# Mutating a minibinder against adenylate kinase

A lysine beside the glycine-rich, phosphate-binding P-loop is the landmark of this site on adenylate kinase from Pseudomonadota. Our binder is a helical protein of 75 residues.

Target sequence: MRLILMGAPGSGKGTQAEKLMDEFNCRQISTGVLLRQAIESGSELGKKVQKIMSEGLLVSDDIVLDLIKNELSEIGESGFLLDGYPRNINQAKSLNDLLENIDKPLDYSILIDVPSEILIKRLSGRRTCSLSGKTLNIYFSSENEIDECLSKGGELLQREDDNEESITKRIEVYEEQTEPMVDFYRSTGLLHTIDGQGSVDDVYIRLKKLMEL

Starting binder: MSLEREEIIFAIQHGDLFDIENDPDYRSPESILKALERKGFPELAEELRPYSTREEVIEAIKEIKKEYEEEIKKQ

The two are predicted to dock like this:
Amino acid sequence: MRLILMGAPGSGKGTQAEKLMDEFNCRQISTGVLLRQAIESGSELGKKVQKIMSEGLLVSDDIVLDLIKNELSEIGESGFLLDGYPRNINQAKSLNDLLENIDKPLDYSILIDVPSEILIKRLSGRRTCSLSGKTLNIYFSSENEIDECLSKGGELLQREDDNEESITKRIEVYEEQTEPMVDFYRSTGLLHTIDGQGSVDDVYIRLKKLMEL
Amino acid sequence: MSLEREEIIFAIQHGDLFDIENDPDYRSPESILKALERKGFPELAEELRPYSTREEVIEAIKEIKKEYEEEIKKQ
């Protein structure tokens, strides 16, 4: 099973990926892990990457794709979930060409779809209890959890950049970057969409049903 | 070689820190550190381990991002 997950800030994409990896024989291909492995191996590619990064320069898409290609040859016929790549249409097209060339096409490109108003509540409702340091959400935490902080004299602290304006901007930037990528997967018949609303477990059940797991 | 520095630069450039910061289900310092380790940033996770709240971890990440972005601009 070969897949990628897509989702806006606040969609819970990372947690869904973790649940899949924990339950199934689906290898996470993380570009950070591949980079670290290449550097630690001392390969010519790893030395090149380390030099680029030590100079504060961007590791090119071509280099990242080469790291992915090498890992895909190492895992053989095992299933995989890509993390951190692709993030834009150019990367998605390059990945598609690579996977087609090695006869390992994606089975699923999955969009976890959440209405913007819910994304905003998930992020802008975040609070930290001043006494316990516990993370809470004014829209989704239980009354008991909130009362546990307030009754002890705590305050519900909000980060400066968790305001609705900042969050709306983050969502807009994401949508501008990923909309062409989503359209690409739709045009190739690879796009699948699930409703990302509800609990982590509810979304995970929908995700497994989509993939017939 | 300093894998922490390489980890931080890559995580900034490729959006991994943005993804972690904006995941509503990473509610504890431990969940963030685990996510960093899974994404290939174990030395960054170790630097952040002394922090006791999610807010402290996120603030530390933002300061690290700011410091490296400023360093890059001075080149």
């Amino acid at each position: 099973m070969r897949l990628i997950l897509m989702g806006a800030p606040g969609s819970g994409k990372g947690t869904q990926a973790e649940k899949l990896m924990d339950e199934f024989n689906c290898r996470q291909i993380s570009t950070g892990v591949l980079l670290r492995q290449a550097i630690e191996s001392g390969s010519e590619l790893g030395k090149k990457v380390q030099k680029i990064m030590s100079e504060g320069l961007l590791v090119s898409d071509d280099i990242v794709l080469d790291l992915i290609k090498n890992e895909l040859s190492e895992i053989g016929e095992s299933g995989f979930l890509l993390d951190g790549y692709p993030r834009n249409i150019n990367q998605a097209k390059s990945l598609n060409d690579l996977l087609e060339n090695i006869d390992k096409p994606l089975d699923y490109s999955i969009l976890i779809d959440v209405p913007s108003e819910i994304l905003i509540k998930r992020l802008s409702g975040r609070r930290t209890c001043s006494l316990s340091g516990k993370t809470l959400n004014i829209y989704f935490s239980s009354e008991n959890e909130i009362d546990e902080c307030l009754s002890k004299g705590g305050e519900l602290l909000q980060r400066e950049d968790d305001n609705e304006e900042s969050i709306t901007k983050r969502i807009e930037v994401y949508e501008e970057q990923t909309e062409p990528m989503v359209d690409f997967y739709r045009s190739t018949g690879l796009l699948h969409t699930i409703d990302g609303q509800g609990s982590v477990d509810d979304v995970y059940i929908r995700l497994k049903k989509l993939m017939e797991l | 070689m300093s894998l922490e520095r390489e980890e931080i630069i890559f995580a900034i450039q490729h959006g991994d820190l943005f993804d972690i910061e904006n995941d509503p289900d990473y509610r504890s310092p431990e969940s963030i550190l685990k996510a960093l380790e899974r994404k290939g940033f174990p030395e960054l996770a170790e630097e952040l381990r002394p922090y006791s709240t999610r807010e402290e971890v996120i603030e530390a990440i933002k300061e690290i991002k700011k410091e490296y972005e400023e360093e890059i601009k001075k080149q």

All structures and binding effects here are computed, not measured. Each candidate carries mutations to the binder and is compared with the running best, initially the starting design.

## G15Y and R38Q

Binder G15 grazes target R87, while R38, on helix 3, rests on target E18 and pairs with target D22. The predicted verdict is greatly reduced binding. No reliable pose emerges, so crowding by the tyrosine and loss of the salt bridge remain guesses.

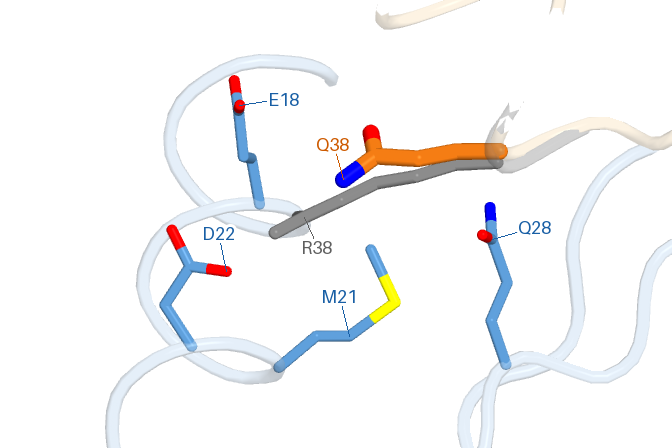
R38Q near target E18, M21 and D22, with the old side chain gray, the new one orange and target residues blue. Only one of the repeated predictions is pictured each time, with dashes for its possible hydrogen bonds; only those that persist from model to model count as bonds in the text.

## L3M and K62S

L3, on helix 1, touches target E40. K62, on helix 5, pairs with target D161 but lies against positively charged target R159. The modelled consequence is strengthened binding, and both mutations carry forward.

M3 lies along target R36 and I39, while S62 only brushes R159. Better nonpolar packing or relief of repulsion could be responsible. Binder D19 also gains a salt bridge to the landmark lysine, K13.

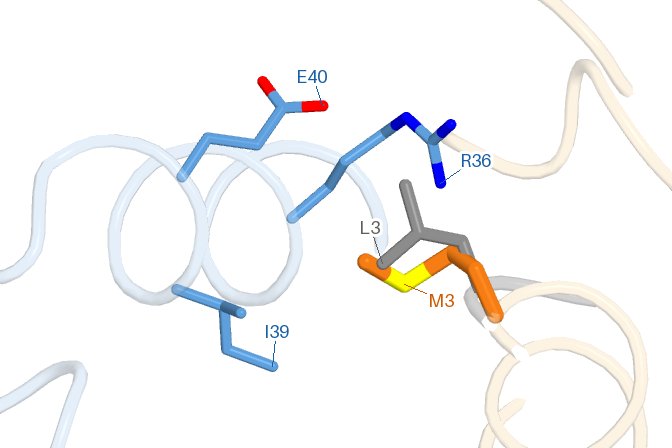
L3M beside target R36, I39 and E40.

## D23Q and R38N

Binder D23 sits against target G12 and hydrogen-bonds to the backbone of G14 and T15; binder R38 meets target E18 and D22. Where these mutations are made, predicted affinity falls steeply. The binder cannot be placed confidently. Plausibly, a longer, neutral glutamine suits a phosphate site poorly, though R38N may contribute.

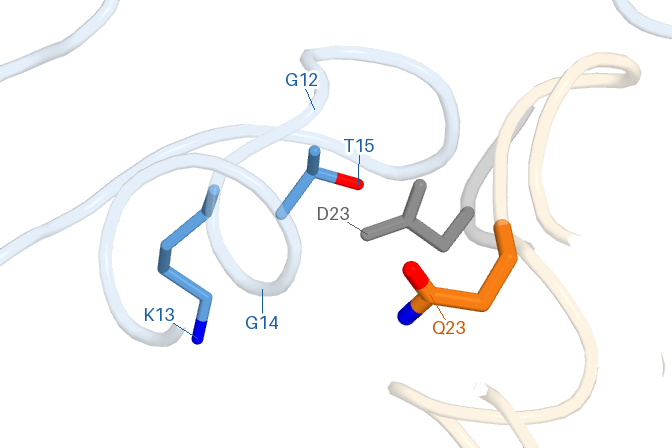
D23Q with target G12, K13, G14 and T15.

## D19M and R27S

D19, on helix 2, bridges target K13 and R87, and loop residue R27 hydrogen-bonds to target T135. In the model, the pair appears to impair binding severely.

M19 trades the salt bridges for contact with target P9, and S27 keeps only its backbone bond to T135. Binder D23 also loses its hold on the target backbone, suggesting that the disturbance spreads.

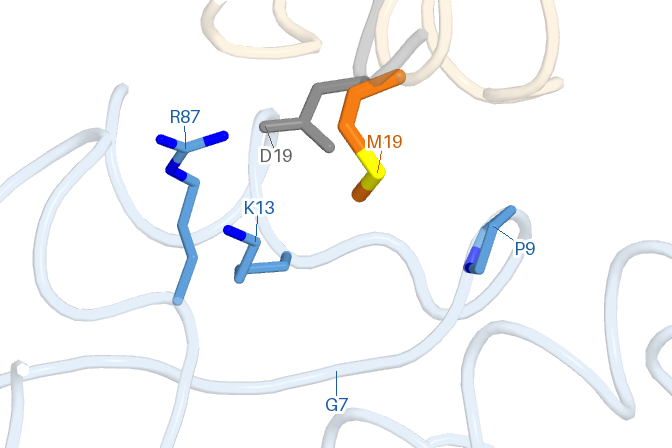
D19M among target P9, K13 and R87.

## E7Y and R27V

E7, on helix 1, pairs with target R36, while R27 lies against target T135. The sequence containing both mutations is predicted to bind about as tightly, and the running best stands.

Y7 covers target L35, R36, I39 and M53, perhaps replacing charge attraction with packing. V27 retains its backbone bond and packing against T135.

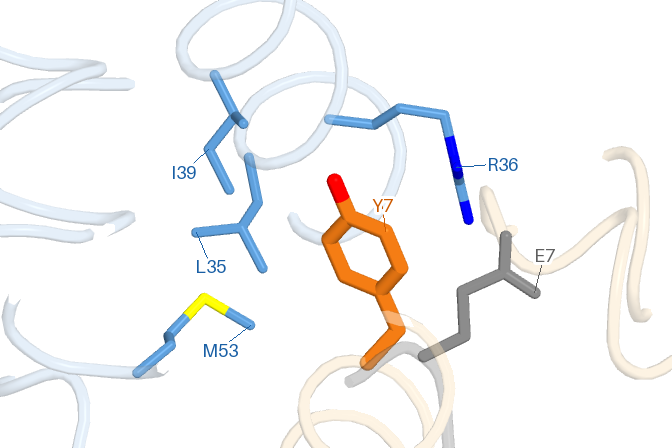
E7Y with target L35, R36, I39 and M53.

## E6I and N22D

E6 touches target M53. N22, at the end of helix 2, contacts target P9 and hydrogen-bonds to G10 and R170. Bearing these substitutions, the binder is expected to bind more strongly, and it becomes the running best.

I6 reaches target I39 as well as M53, and binder D22 keeps the P-loop contacts while forming a salt bridge with R170. Both look like better chemical matches, but their contributions cannot be separated.

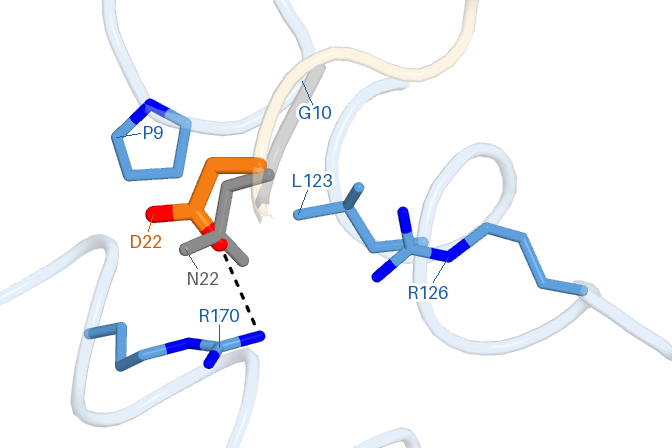
N22D with target P9, G10 and R170.

## D22A and E55R

Binder D22 pairs with target R170, and E55, on helix 5, with target R159. The computed verdict is sharply reduced binding.

A22 retains only its contact with target P9, while R55 leaves R159 and lies against target T128 and L157. Removing acids from these arginine-rich surroundings is the likely cost.

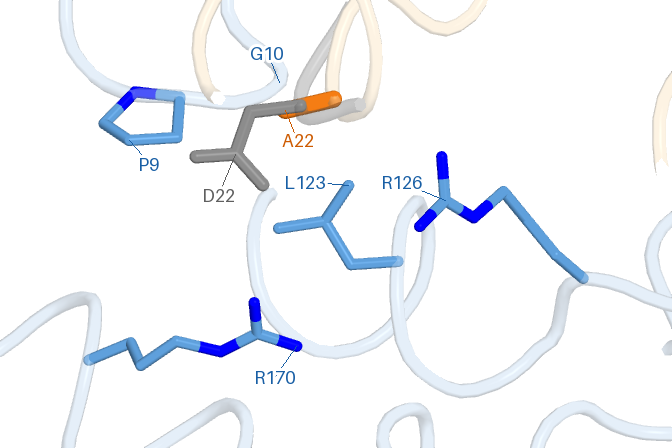
D22A with target P9, G10 and R170.

## I9R and R27K

I9, on helix 1, leans on target M53, and R27 on target T135. The predicted consequence is weakened binding.

R9 swaps packing for a hydrogen bond to the M53 backbone, while K27 stays on T135 but loses the bond to that residue's backbone. Binder H14 also releases target V59. Lost nonpolar contact may explain the decline.

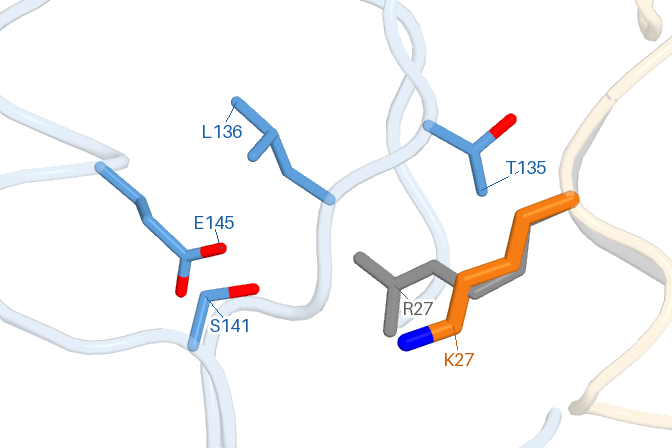
R27K near target T135, L136, S141 and E145.

## M1F and Y26V

Binder M1 skims target M53 and S54; loop residue Y26 covers target G14 and hydrogen-bonds to E18. With these mutations, modelled affinity drops a long way.

F1 finds target Q50 and S54, but V26 scarcely reaches target T15. Valine probably cannot replace tyrosine's reach and hydroxyl, although F1 may share the blame.

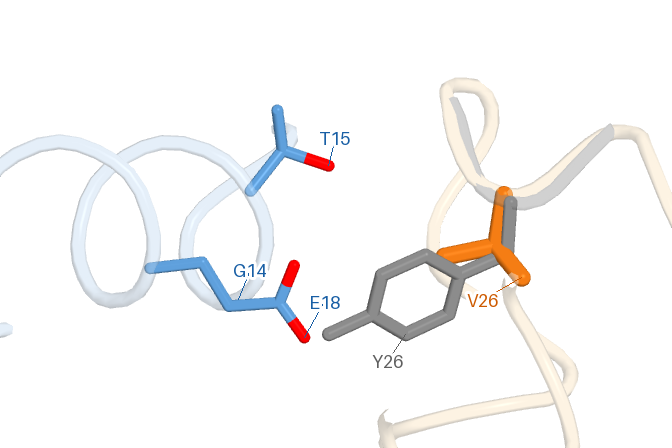
Y26V beside target G14, T15 and E18.

## D19N and P24V

D19 pairs with target R87, and P24 nestles against target G10, G12 and R122. Together the mutations appear to impair predicted binding badly. There is no trustworthy pose to inspect, but losing a charge and loosening a proline-stiffened loop could each hurt.

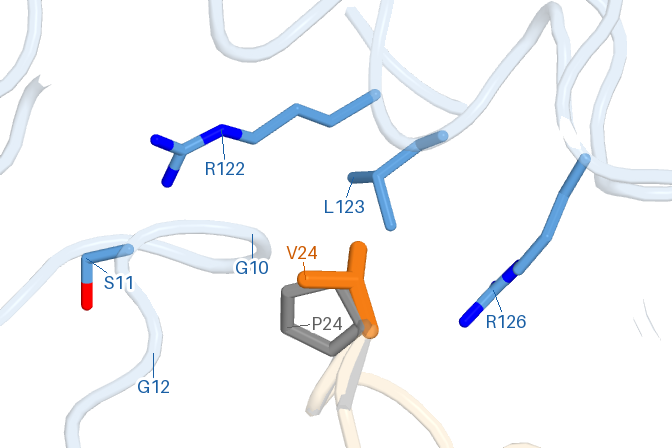
P24V near target G10, G12 and R122.

## H14Q and R27K

H14, at the end of helix 1, touches target V59 and bonds to its backbone; R27 contacts target T135. This sequence is computed to bind with roughly unchanged tightness and is not adopted.

Q14 gives up V59 but keeps its backbone bond to target R87, and K27 remains on T135. The V59 contact thus seems dispensable here, and I9R becomes the likelier cause of the earlier decline with R27K.

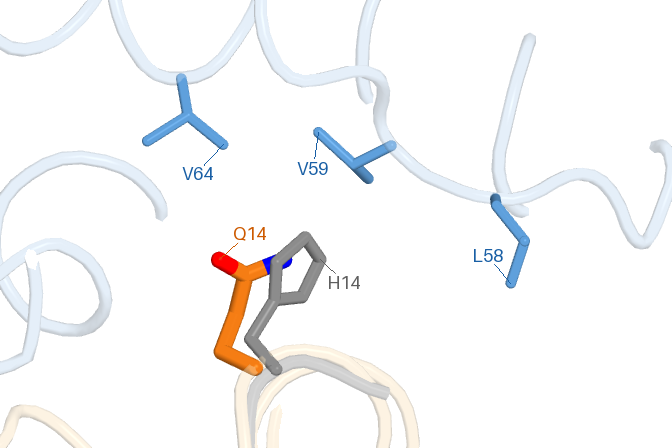
H14Q near target L58, V59 and V64.

## Y26H and T53D

Y26 engages target G14 and E18, while T53, in another loop, touches target G133. Carrying both mutations, the binder is predicted to bind far less strongly.

H26 shifts to target T135, D53 has no lasting partner, and binder D23 loses target G12 and G14. This suggests that the loop bearing H26 has become unseated.

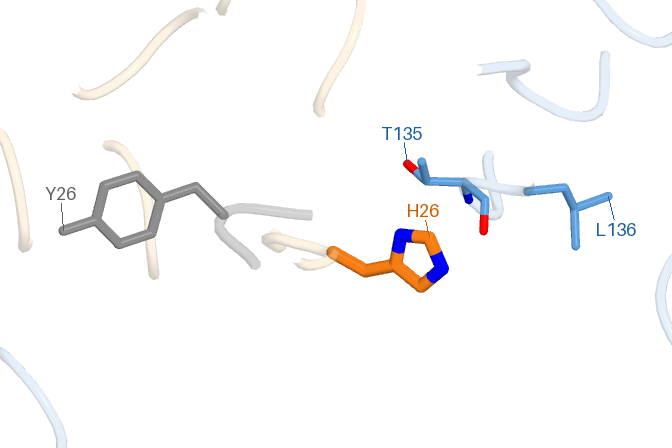
Y26H near target T135 and L136, with the old binder laid onto the new pose.

## M1I and G40N

Binder M1 lightly touches target M53 and S54, and loop residue G40 brushes target S30, G32, V33 and R36. The modelled verdict is much reduced binding.

I1 makes no stable contact, N40 bonds through its backbone to R36, and helix 1 contacts rearrange. These changes offer no clear explanation; perhaps the turn needs glycine's flexibility.

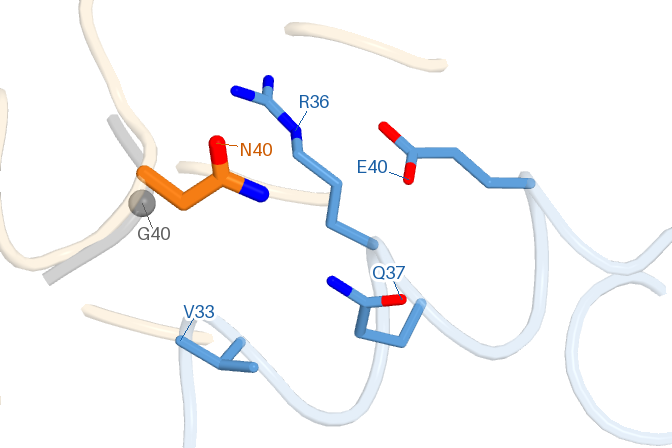
G40N near target V33 and R36, with the old binder laid onto the new pose.

## D22P and K39R

Binder D22 bonds backbone to backbone with target G10 and pairs with R170. K39, on helix 3, holds target S30, V33 and D83. The expected consequence is drastically weakened binding.

The pose is uncertain. Proline lacks both the charge and a backbone NH, and arginine may be too bulky for lysine's place.

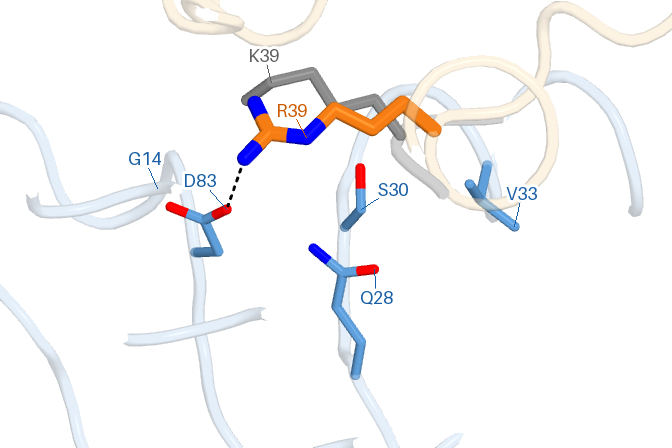
K39R among target S30, V33 and D83.

## E7D and D23P

E7 pairs with target R36, and D23 hydrogen-bonds to target G14 and T15. Where both are replaced, computed affinity plunges, with no dependable pose. D7 at least keeps its charge, so I suspect the proline more, though nothing isolates it.

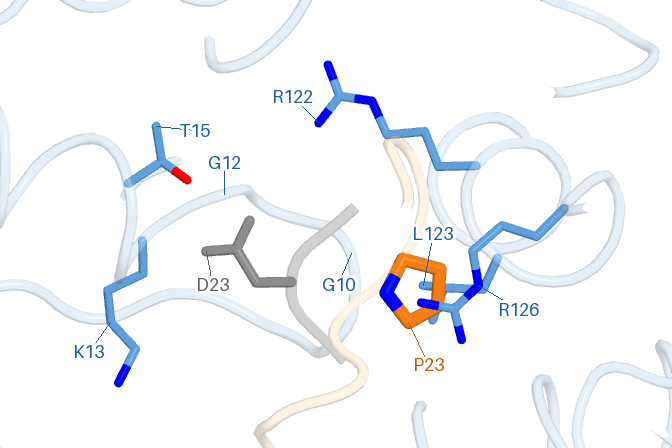
D23P near target G12, K13 and T15, with the variant laid onto the earlier design's pose.

## D22V and D23T

These neighboring binder aspartates engage target R170 and the backbone around the P-loop. Replacing them appears, in the model, to impair binding heavily.

V22 lies against target P9, G10 and L123, while T23 hardly touches the P-loop. Nonpolar packing seems a poor substitute for the polar network.

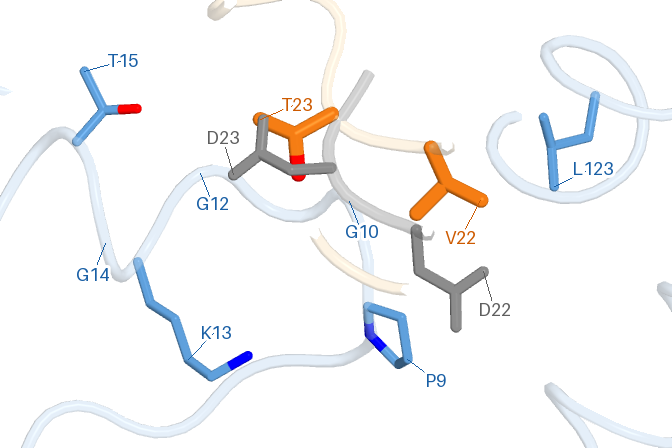
D22V and D23T with target P9, G10, G12, T15 and L123.

## I6A and P24E

I6 contacts target I39 and M53, and P24 fits against target G10, G12 and R122. The sequence containing these mutations is predicted to bind much more loosely.

A6 keeps only M53, and E24 only R122, without forming a salt bridge. Poorer fit at either position could account for the loss.

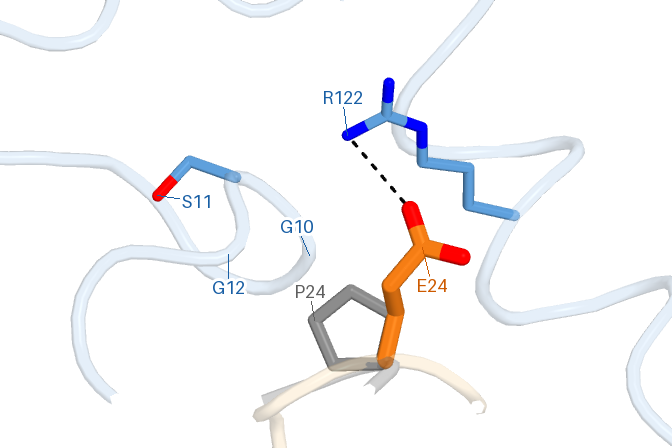
P24E near target G10, G12 and R122.

## What the target wants

The overall best design carries L3M, E6I, N22D and K62S, and is predicted to bind far better than the start.

Best sequence: MSMERIEIIFAIQHGDLFDIEDDPDYRSPESILKALERKGFPELAEELRPYSTREEVIEAISEIKKEYEEEIKKQ

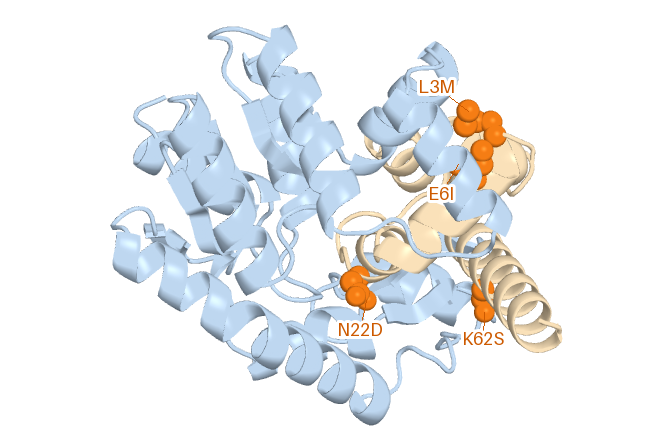
The final complex, with the target pale blue, the binder pale orange and side chains that differ from the start as orange spheres.

The predictions favor acids in and around the phosphate site: binder D22 facing target R170, D23 against target G14 and T15, and D19 beside target R87. They also favor keeping the shape of binder P24 and the long phenolic side chain of Y26. Because mutations came in pairs, these assignments are inferences.

Along helix 1, the preference is for nonpolar side chains at binder positions 3, 6 and 9, covering target I39 and M53, with the untested binder F10 packed nearby. Near target R159, acidic or small neutral residues look preferable to positive ones. Binder positions 7, 14 and 27 seem to allow some variation.

The predictions argue against removing the central acids or reshaping their loop, and suggest caution at binder R38, K39 and G40.